Side-chain requirements of a minibinder for an Aeromonas Lar family protein

The surface covered by the binder was a set of short strands, the loops beside them and the N-terminal segment of a Lar family restriction alleviation protein from Aeromonas. All structures and binding effects described here were predicted by computation, and none was measured.

Target sequence: MQHEPINHCPFCAGVGVAFTKDDQTGGPFNAAYLAASEDGVCVTAFVFCHECGAKGPPVEDEVYLAEQVPELEVEAVRLWNGRNADRR

Starting binder, 90 residues: SPALYRPPDLRKPGDLWIYRRYIKQVAVNRGVELSDEQAENLADANSRLVEQGRISAKEADRLIKRLFRDHPDEIDANPGALLARLAAQQ

Backbone model:
């Protein structure tokens, strides 16, 4: 499924891109790695600007199915697009 | 640290997964349907063009935007060949 459009970066107008990090390896989430795991995998999803690398608020979770990752990225996009002024 | 991530280096194979996501997001922002496989093919094609010195990283990003703007109906079976053709036209 396609994501919602992502607002351009407020700092440089670049294209924001959503991605999910495997918190244990520090690298990209890997669905094959998840399939081999008896436990879930801790991940962090966020938006970053392709041009300047500005990062949006993180979404952290433990996932057991690769299909859960798109849901986390949707939330990360929502936070980037509609950043809540009350966040601390 | 909030500044750890940097834009992908198209000459590094390990960075292409980031670039594939950029390509998909440009498509989404422009209302173009793009499969994961198509995004992979486009990322690989631009990576090769950059590695060969045919285009810069900035030109690679511009070609993706031009592709979706001017040739959205031609992205299907061989998007790499289309990118190479557009690169040759400047």
């Amino acid at each position: 499924m396609q994501h919602e459009p992502i607002n351009h970066c407020p700092f440089c107008a670049g294209v924001g891109v959503a991605f999910t990090k495997d918190d244990q390896t520090g690298g990209p989430f890997n669905a094959a790695y998840l399939a081999a795991s008896e436990d879930g995998v801790c991940v962090t999803a966020f938006v970053f600007c392709h041009e300047c690398g500005a990062k949006g608020p993180p979404v952290e979770d433990e996932v057991y199915l690769a299909e859960q990752v798109p849901e986390l990225e949707v939330e990360a996009v929502r936070l980037w697009n509609g950043r809540n002024a009350d966040r601390r | 640290s909030p500044a750890l991530y940097r834009p992908p280096d198209l000459r590094k194979p390990g960075d292409l997964w980031i670039y594939r996501r950029y390509i998909k997001q440009v498509a989404v922002n422009r209302g173009v349907e793009l499969s994961d496989e198509q995004a992979e093919n486009l990322a690989d094609a631009n990576s090769r063009l950059v590695e060969q010195g045919r285009i810069s990283a900035k030109e690679a990003d511009r070609l993706i935007k031009r592709l979706f703007r001017d040739h959205p109906d031609e992205i299907d079976a061989n998007p790499g060949a289309l990118l190479a053709r557009l690169a040759a036209q400047q």

The binder's first helix lay against target strand residues V17, F19 and F48 and reached past V15 to the N-terminus. The binder's opening loop and third helix met the target loop running from H50 to G53. Each design was made from, and compared with, the best so far, called the reference. Edited positions always belong to the binder.

(1) The first design combined Y22G and D61K. In the first helix, Y22 had rested on target V15, V17 and H50; in the third, D61 had hydrogen-bonded to H50, near the like charge of E51. Predicted affinity fell far below the reference, and no reliable pose emerged. Removing the ring, losing the hydrogen bond, or both could have been responsible.

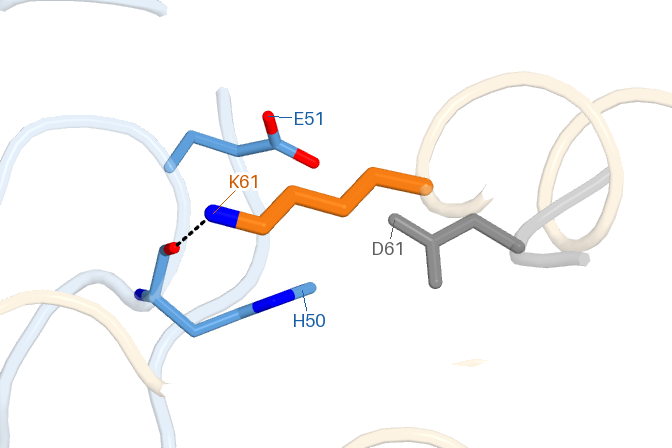
D61K beside target H50 and E51, with the old side chain in gray, the new one in orange and target residues in blue. The close-ups each come from a single predicted structure, whose polar contacts are dashed; the text counts only contacts that most of the models share.

(2) P7M altered a loop proline that only grazed target H50 and E51, while I18F replaced a first-helix residue packed against F48. In short, binding was predicted to be worse. The binder could not be placed with confidence, so contacts offered no explanation, and neither edit could be singled out.

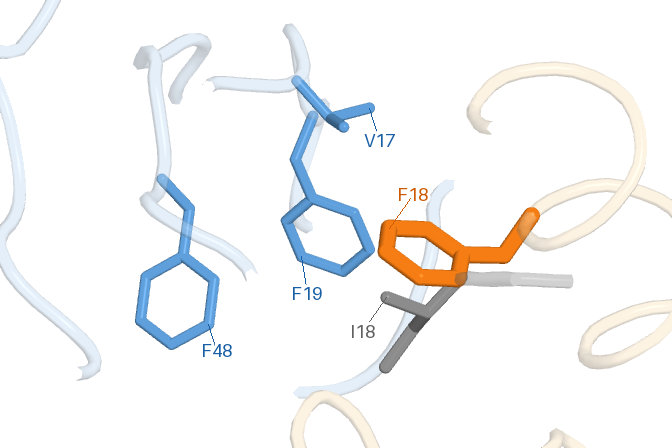
I18F with target V17, F19 and F48.

(3) W17Q and R21K both lay in the first helix. W17 had covered target F19 and P28, and R21 had touched F19, hydrogen-bonded to the A18 backbone and formed a salt bridge with E73. The pair seemed to hurt predicted binding badly, leaving the pose uncertain. Lysine keeps the charge of arginine but lacks its reach and flat end group, which may have mattered, although the edits were not separated.

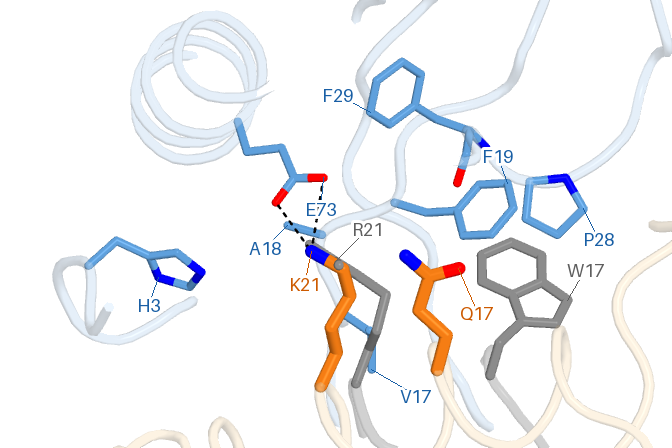
R21K and W17Q near target A18, F19, P28 and E73.

(4) Y5D and E33L changed two loop residues. Y5 had lain on target F48 and G53, whereas E33 had merely brushed Q2. Together they appeared to diminish modelled affinity greatly, and no dependable pose was found. Y5D was the likelier cause, since it put a small, charged group where a ring had covered a nonpolar patch.

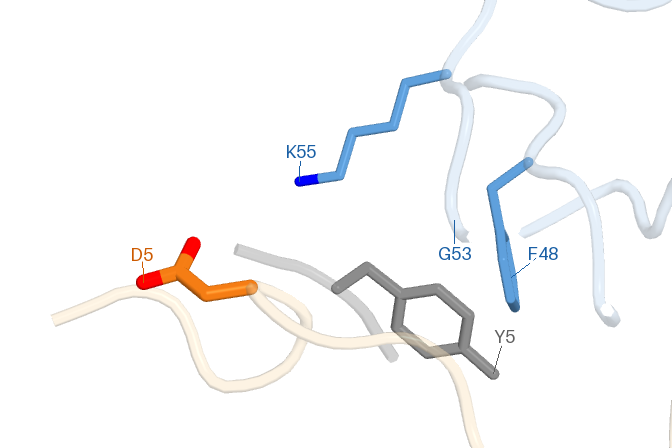
Y5D with target F48, G53 and K55.

(5) Q25L acted alone on a first-helix glutamine that packed against target I6 and V15. Its predicted effect was a much weaker interaction, without a settled pose. Leucine might seem suited to such nonpolar neighbours, but it branches earlier and cannot form hydrogen bonds. The site probably called for the slender shape or polar tip of glutamine.

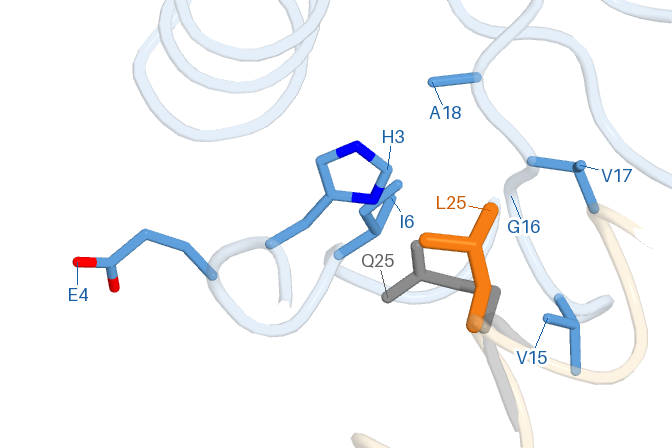
Q25L laid onto the earlier design's pose, near target E4, I6 and V15.

(6) Y22D replaced the ring lying on target V15, V17 and H50, and E33Q neutralised the loop residue at the edge of Q2. Computed affinity declined steeply from the reference, and the complex was not confidently modelled. Burying a carboxylate against two valines is usually costly, which made Y22D the more plausible cause.

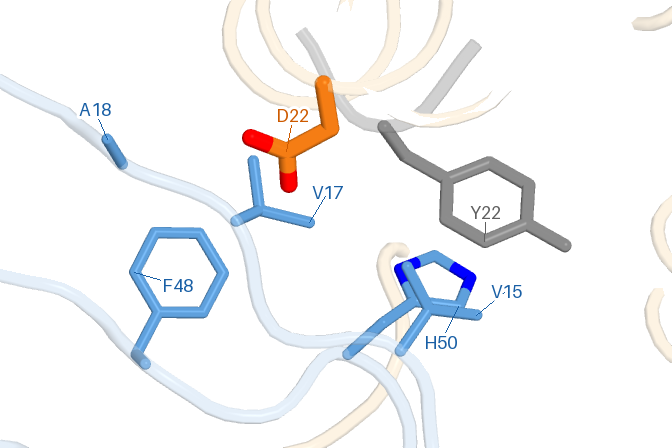
Y22D laid onto the earlier design's pose, with target V15, V17 and H50.

(7) I18Y placed an aromatic ring where isoleucine had met target F48. The prediction amounted to little or no change in binding, and the reference was kept. Y18 touched both V17 and F48, and binder Q25 gained a hydrogen bond to the target's E4 backbone, but binder Y5 lost its contact with F48. The gains and the loss may have cancelled.

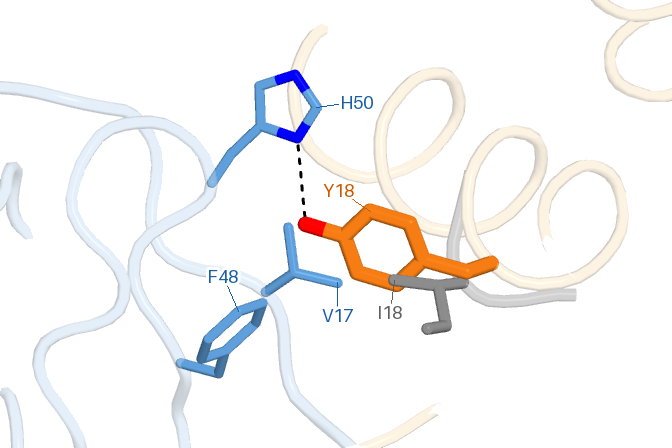
I18Y among target V17, F48 and H50.

(8) V26K changed a first-helix valine packed on target V15, and D61S shortened the hydrogen-bonding partner of H50. The combination seemed very harmful to predicted binding and gave no trustworthy pose. Lysine brought charge to a nonpolar contact, and serine may have been too short to reach the histidine; either could account for the result.

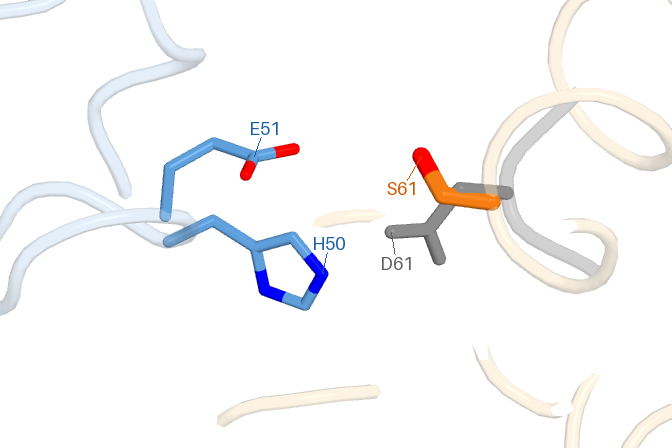
D61S laid onto the earlier design's pose, beside target H50 and E51.

(9) Y5N returned to the loop tyrosine over target F48 and G53, this time with a neutral replacement and no second edit. It appeared to diminish computed affinity, and the pose was again uncertain. Since no charge had been introduced, the loss of the broad aromatic surface was probably a cost in itself.

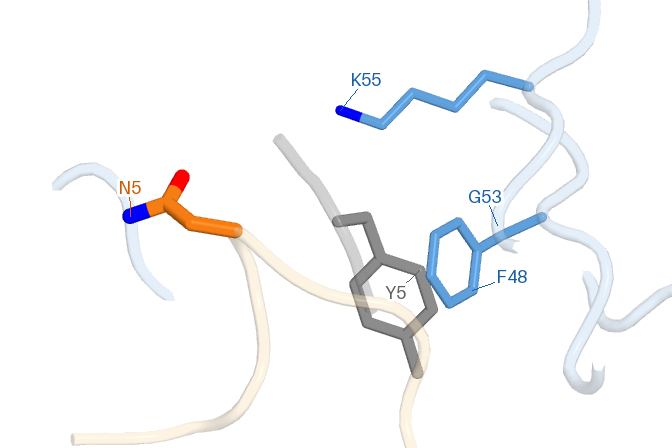
Y5N with target F48, G53 and K55.

(10) W17Q was now paired with Y22F, exchanging the tryptophan on target F19 and P28 and removing the hydroxyl from the ring on V15, V17 and H50. The interaction was predicted to strengthen, and this design became the reference. F22 kept the same partners, while Q17 retained only P28. Elsewhere, binder Y5 and Q25 gained hydrogen bonds to the backbones of target H50 and E4 respectively, and binder K65 formed a salt bridge with E51. Phenylalanine may have suited the valines better, though credit could not be divided. The tolerance of Q17 here cast suspicion on R21K in design 3.

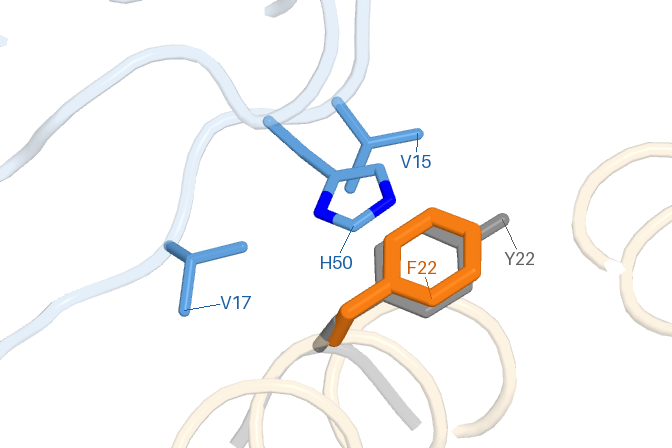
Y22F against target V15, V17 and H50.

(11) Q25G removed the side chain that packed on target I6 and V15 and now also hydrogen-bonded to the E4 backbone. Predicted affinity dropped far below the reference, with no credible pose. Glycine can make neither side-chain interaction and tends to loosen a helix. Together with Q25L, this suggested that glutamine supplied both packing and a polar anchor.

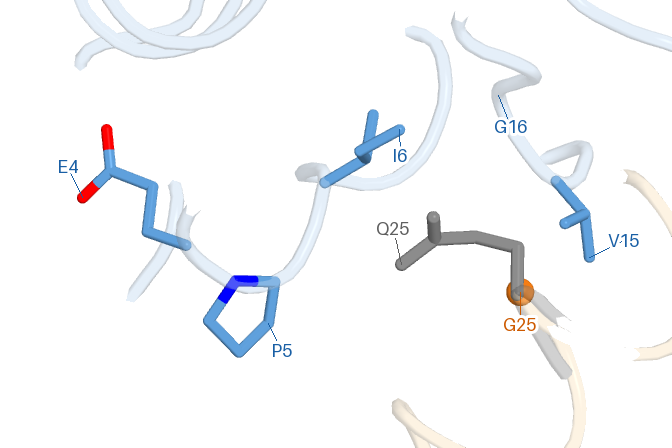
Q25G with target E4, I6 and V15.

(12) Y19T and F22L replaced two rings on the first helix. Both had leaned on target H50, and F22 had also covered V15 and V17. Much worse binding was the computed result, and the binder's position was unresolved. The smaller side chains probably left the histidine poorly enclosed, although their separate effects were unknown.

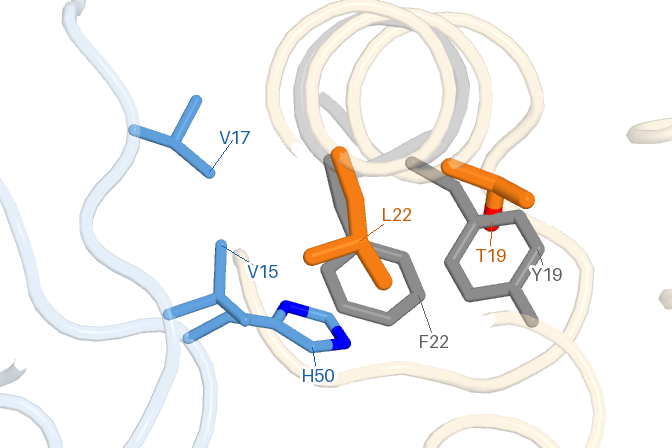
F22L and Y19T near target V15, V17 and H50.

(13) P8F enlarged a loop proline resting on target H50, while R21D reversed the charge of the arginine that contacted A18, F19 and E73. The edits seemed to damage modelled binding severely, and no firm pose was obtained. Aspartate could have been repelled by E73 or been ill suited to the nonpolar strand, and phenylalanine could have crowded H50.

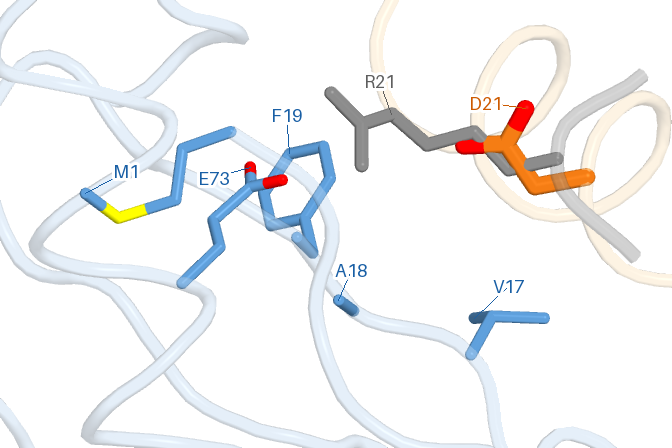
R21D with target V17, A18, F19 and E73.

(14) P7K changed a loop proline that had no steady contact with the target in the reference. It appeared to enhance predicted affinity greatly, and the design became the new reference. K7 packed on target H50 and formed a salt bridge with E51, while binder K65 lost its own bridge to that glutamate. Binder V28 also gained contact with target H3. Lysine probably suited the site because its methylene chain could lie along the histidine while its charge met the acid.

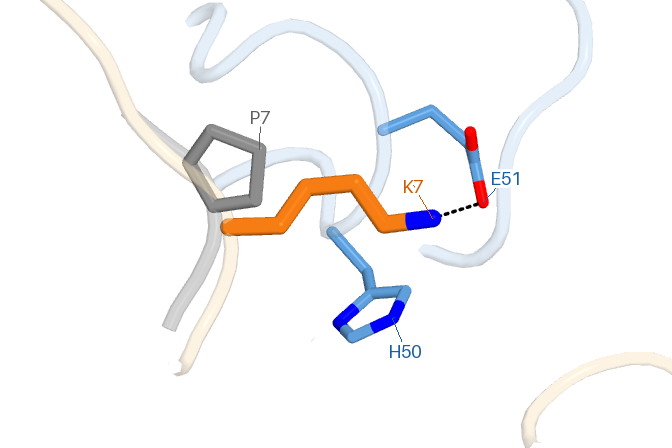
P7K beside target H50 and E51.

(15) K24P and V28L lay in the part of the first helix facing the target's N-terminus. K24 had scarcely reached M1, and V28 had packed on H3, E4 and P5. The predicted interaction weakened. P24 made no lasting contact, L28 kept only P5, and binder Q25 lost its hydrogen bond to the E4 backbone. Proline may have distorted the helix, or the longer leucine may have displaced the target's N-terminal segment.

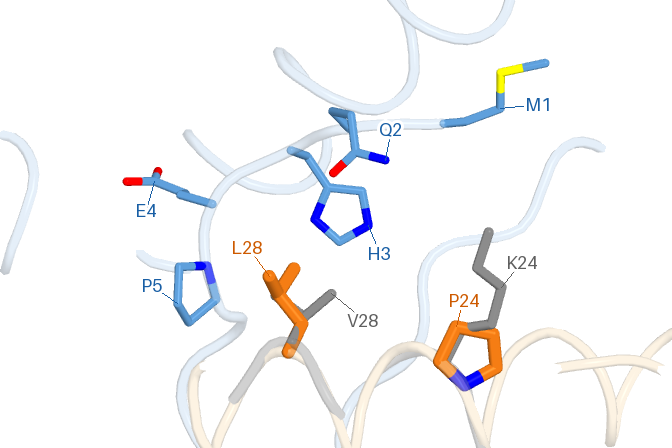
V28L and K24P along target M1 to P5.

(16) R21L and K24T removed two positive charges from the first helix. R21 had engaged the target's A18 backbone, F19 and E73, while K24 had only skimmed M1. Computed affinity improved, and both edits were carried into a new reference. L21 packed on target V17 and T24 on M1. Close nonpolar contact may have outweighed the lost polar bonds, though neither edit was tested alone. The salt bridge with E73 was evidently dispensable in this design.

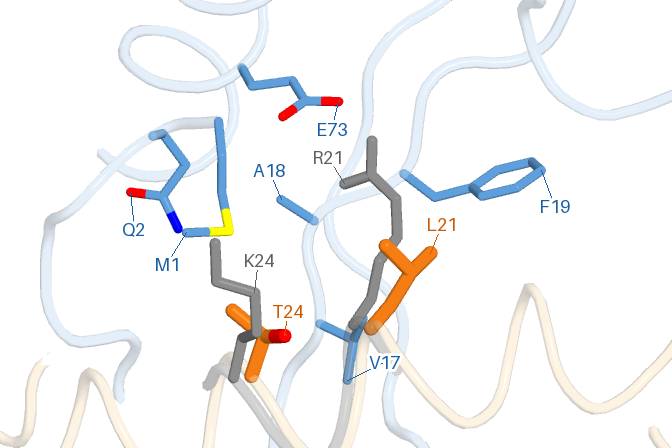
R21L and K24T near target M1, V17, F19 and E73.

(17) L21F enlarged the residue on target V17. Q25M replaced the glutamine that packed on I6 and V15 and by now hydrogen-bonded to both Q2 and the E4 backbone. Binding was predicted to be far worse, and no convincing pose remained. Methionine has similar reach but lacks the amide, so the result agreed with the other edits at position 25, though the bulk of F21 may also have contributed.

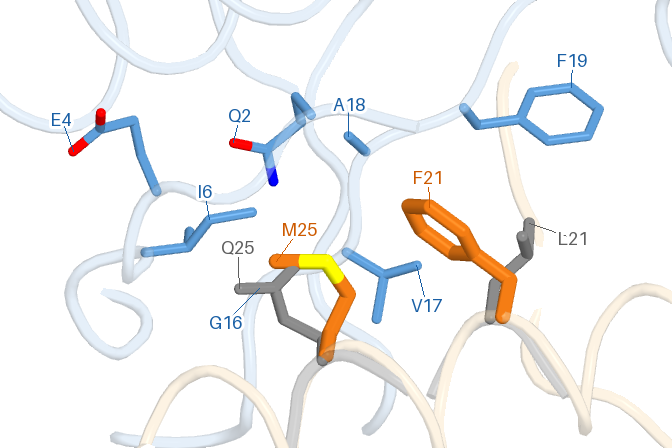
Q25M and L21F laid onto the earlier design's pose, near target Q2, E4, I6 and V17.

The best design overall was design 16, which carried P7K, W17Q, R21L, Y22F and K24T. Its interface was modelled with confidence, and its predicted binding was far better than that of the starting binder.

Final binder: SPALYRKPDLRKPGDLQIYRLFITQVAVNRGVELSDEQAENLADANSRLVEQGRISAKEADRLIKRLFRDHPDEIDANPGALLARLAAQQ

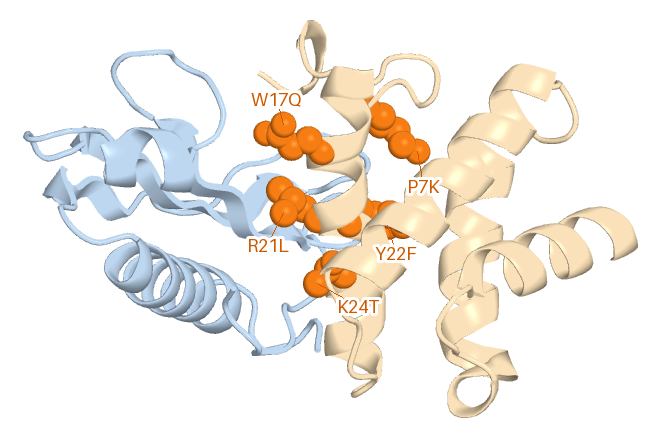
The whole final complex, with the target in pale blue, the binder in pale orange and side chains that differ from the start as orange spheres.

Around target H50, the predictions favored an aromatic residue at binder position 5, covering F48 and G53, and a lysine at position 7 to pair with E51. Binder P8, Y19 and D61 also met the histidine, but were edited only in pairs, so their individual importance remained uncertain. Along the strands, the favored design had phenylalanine at 22 and valine at 26 on target V15, and leucine at 21 on V17. Position 17 did not require tryptophan, and position 18 tolerated tyrosine without gain.

Toward the target's N-terminus, the clearest predicted preference was for glutamine at binder position 25, joining nonpolar packing to hydrogen bonds. It was flanked by compact T24 and V28, and by N29, which bonded to the target's I6 backbone and was never edited. The predictions argued against replacing Q25 with glycine or a nonpolar residue, and against small polar residues at position 5. With less certainty, because the edits came in pairs, they also disfavored losing the ring at 22, placing charge against V15, and putting proline at 24 or a longer side chain at 28.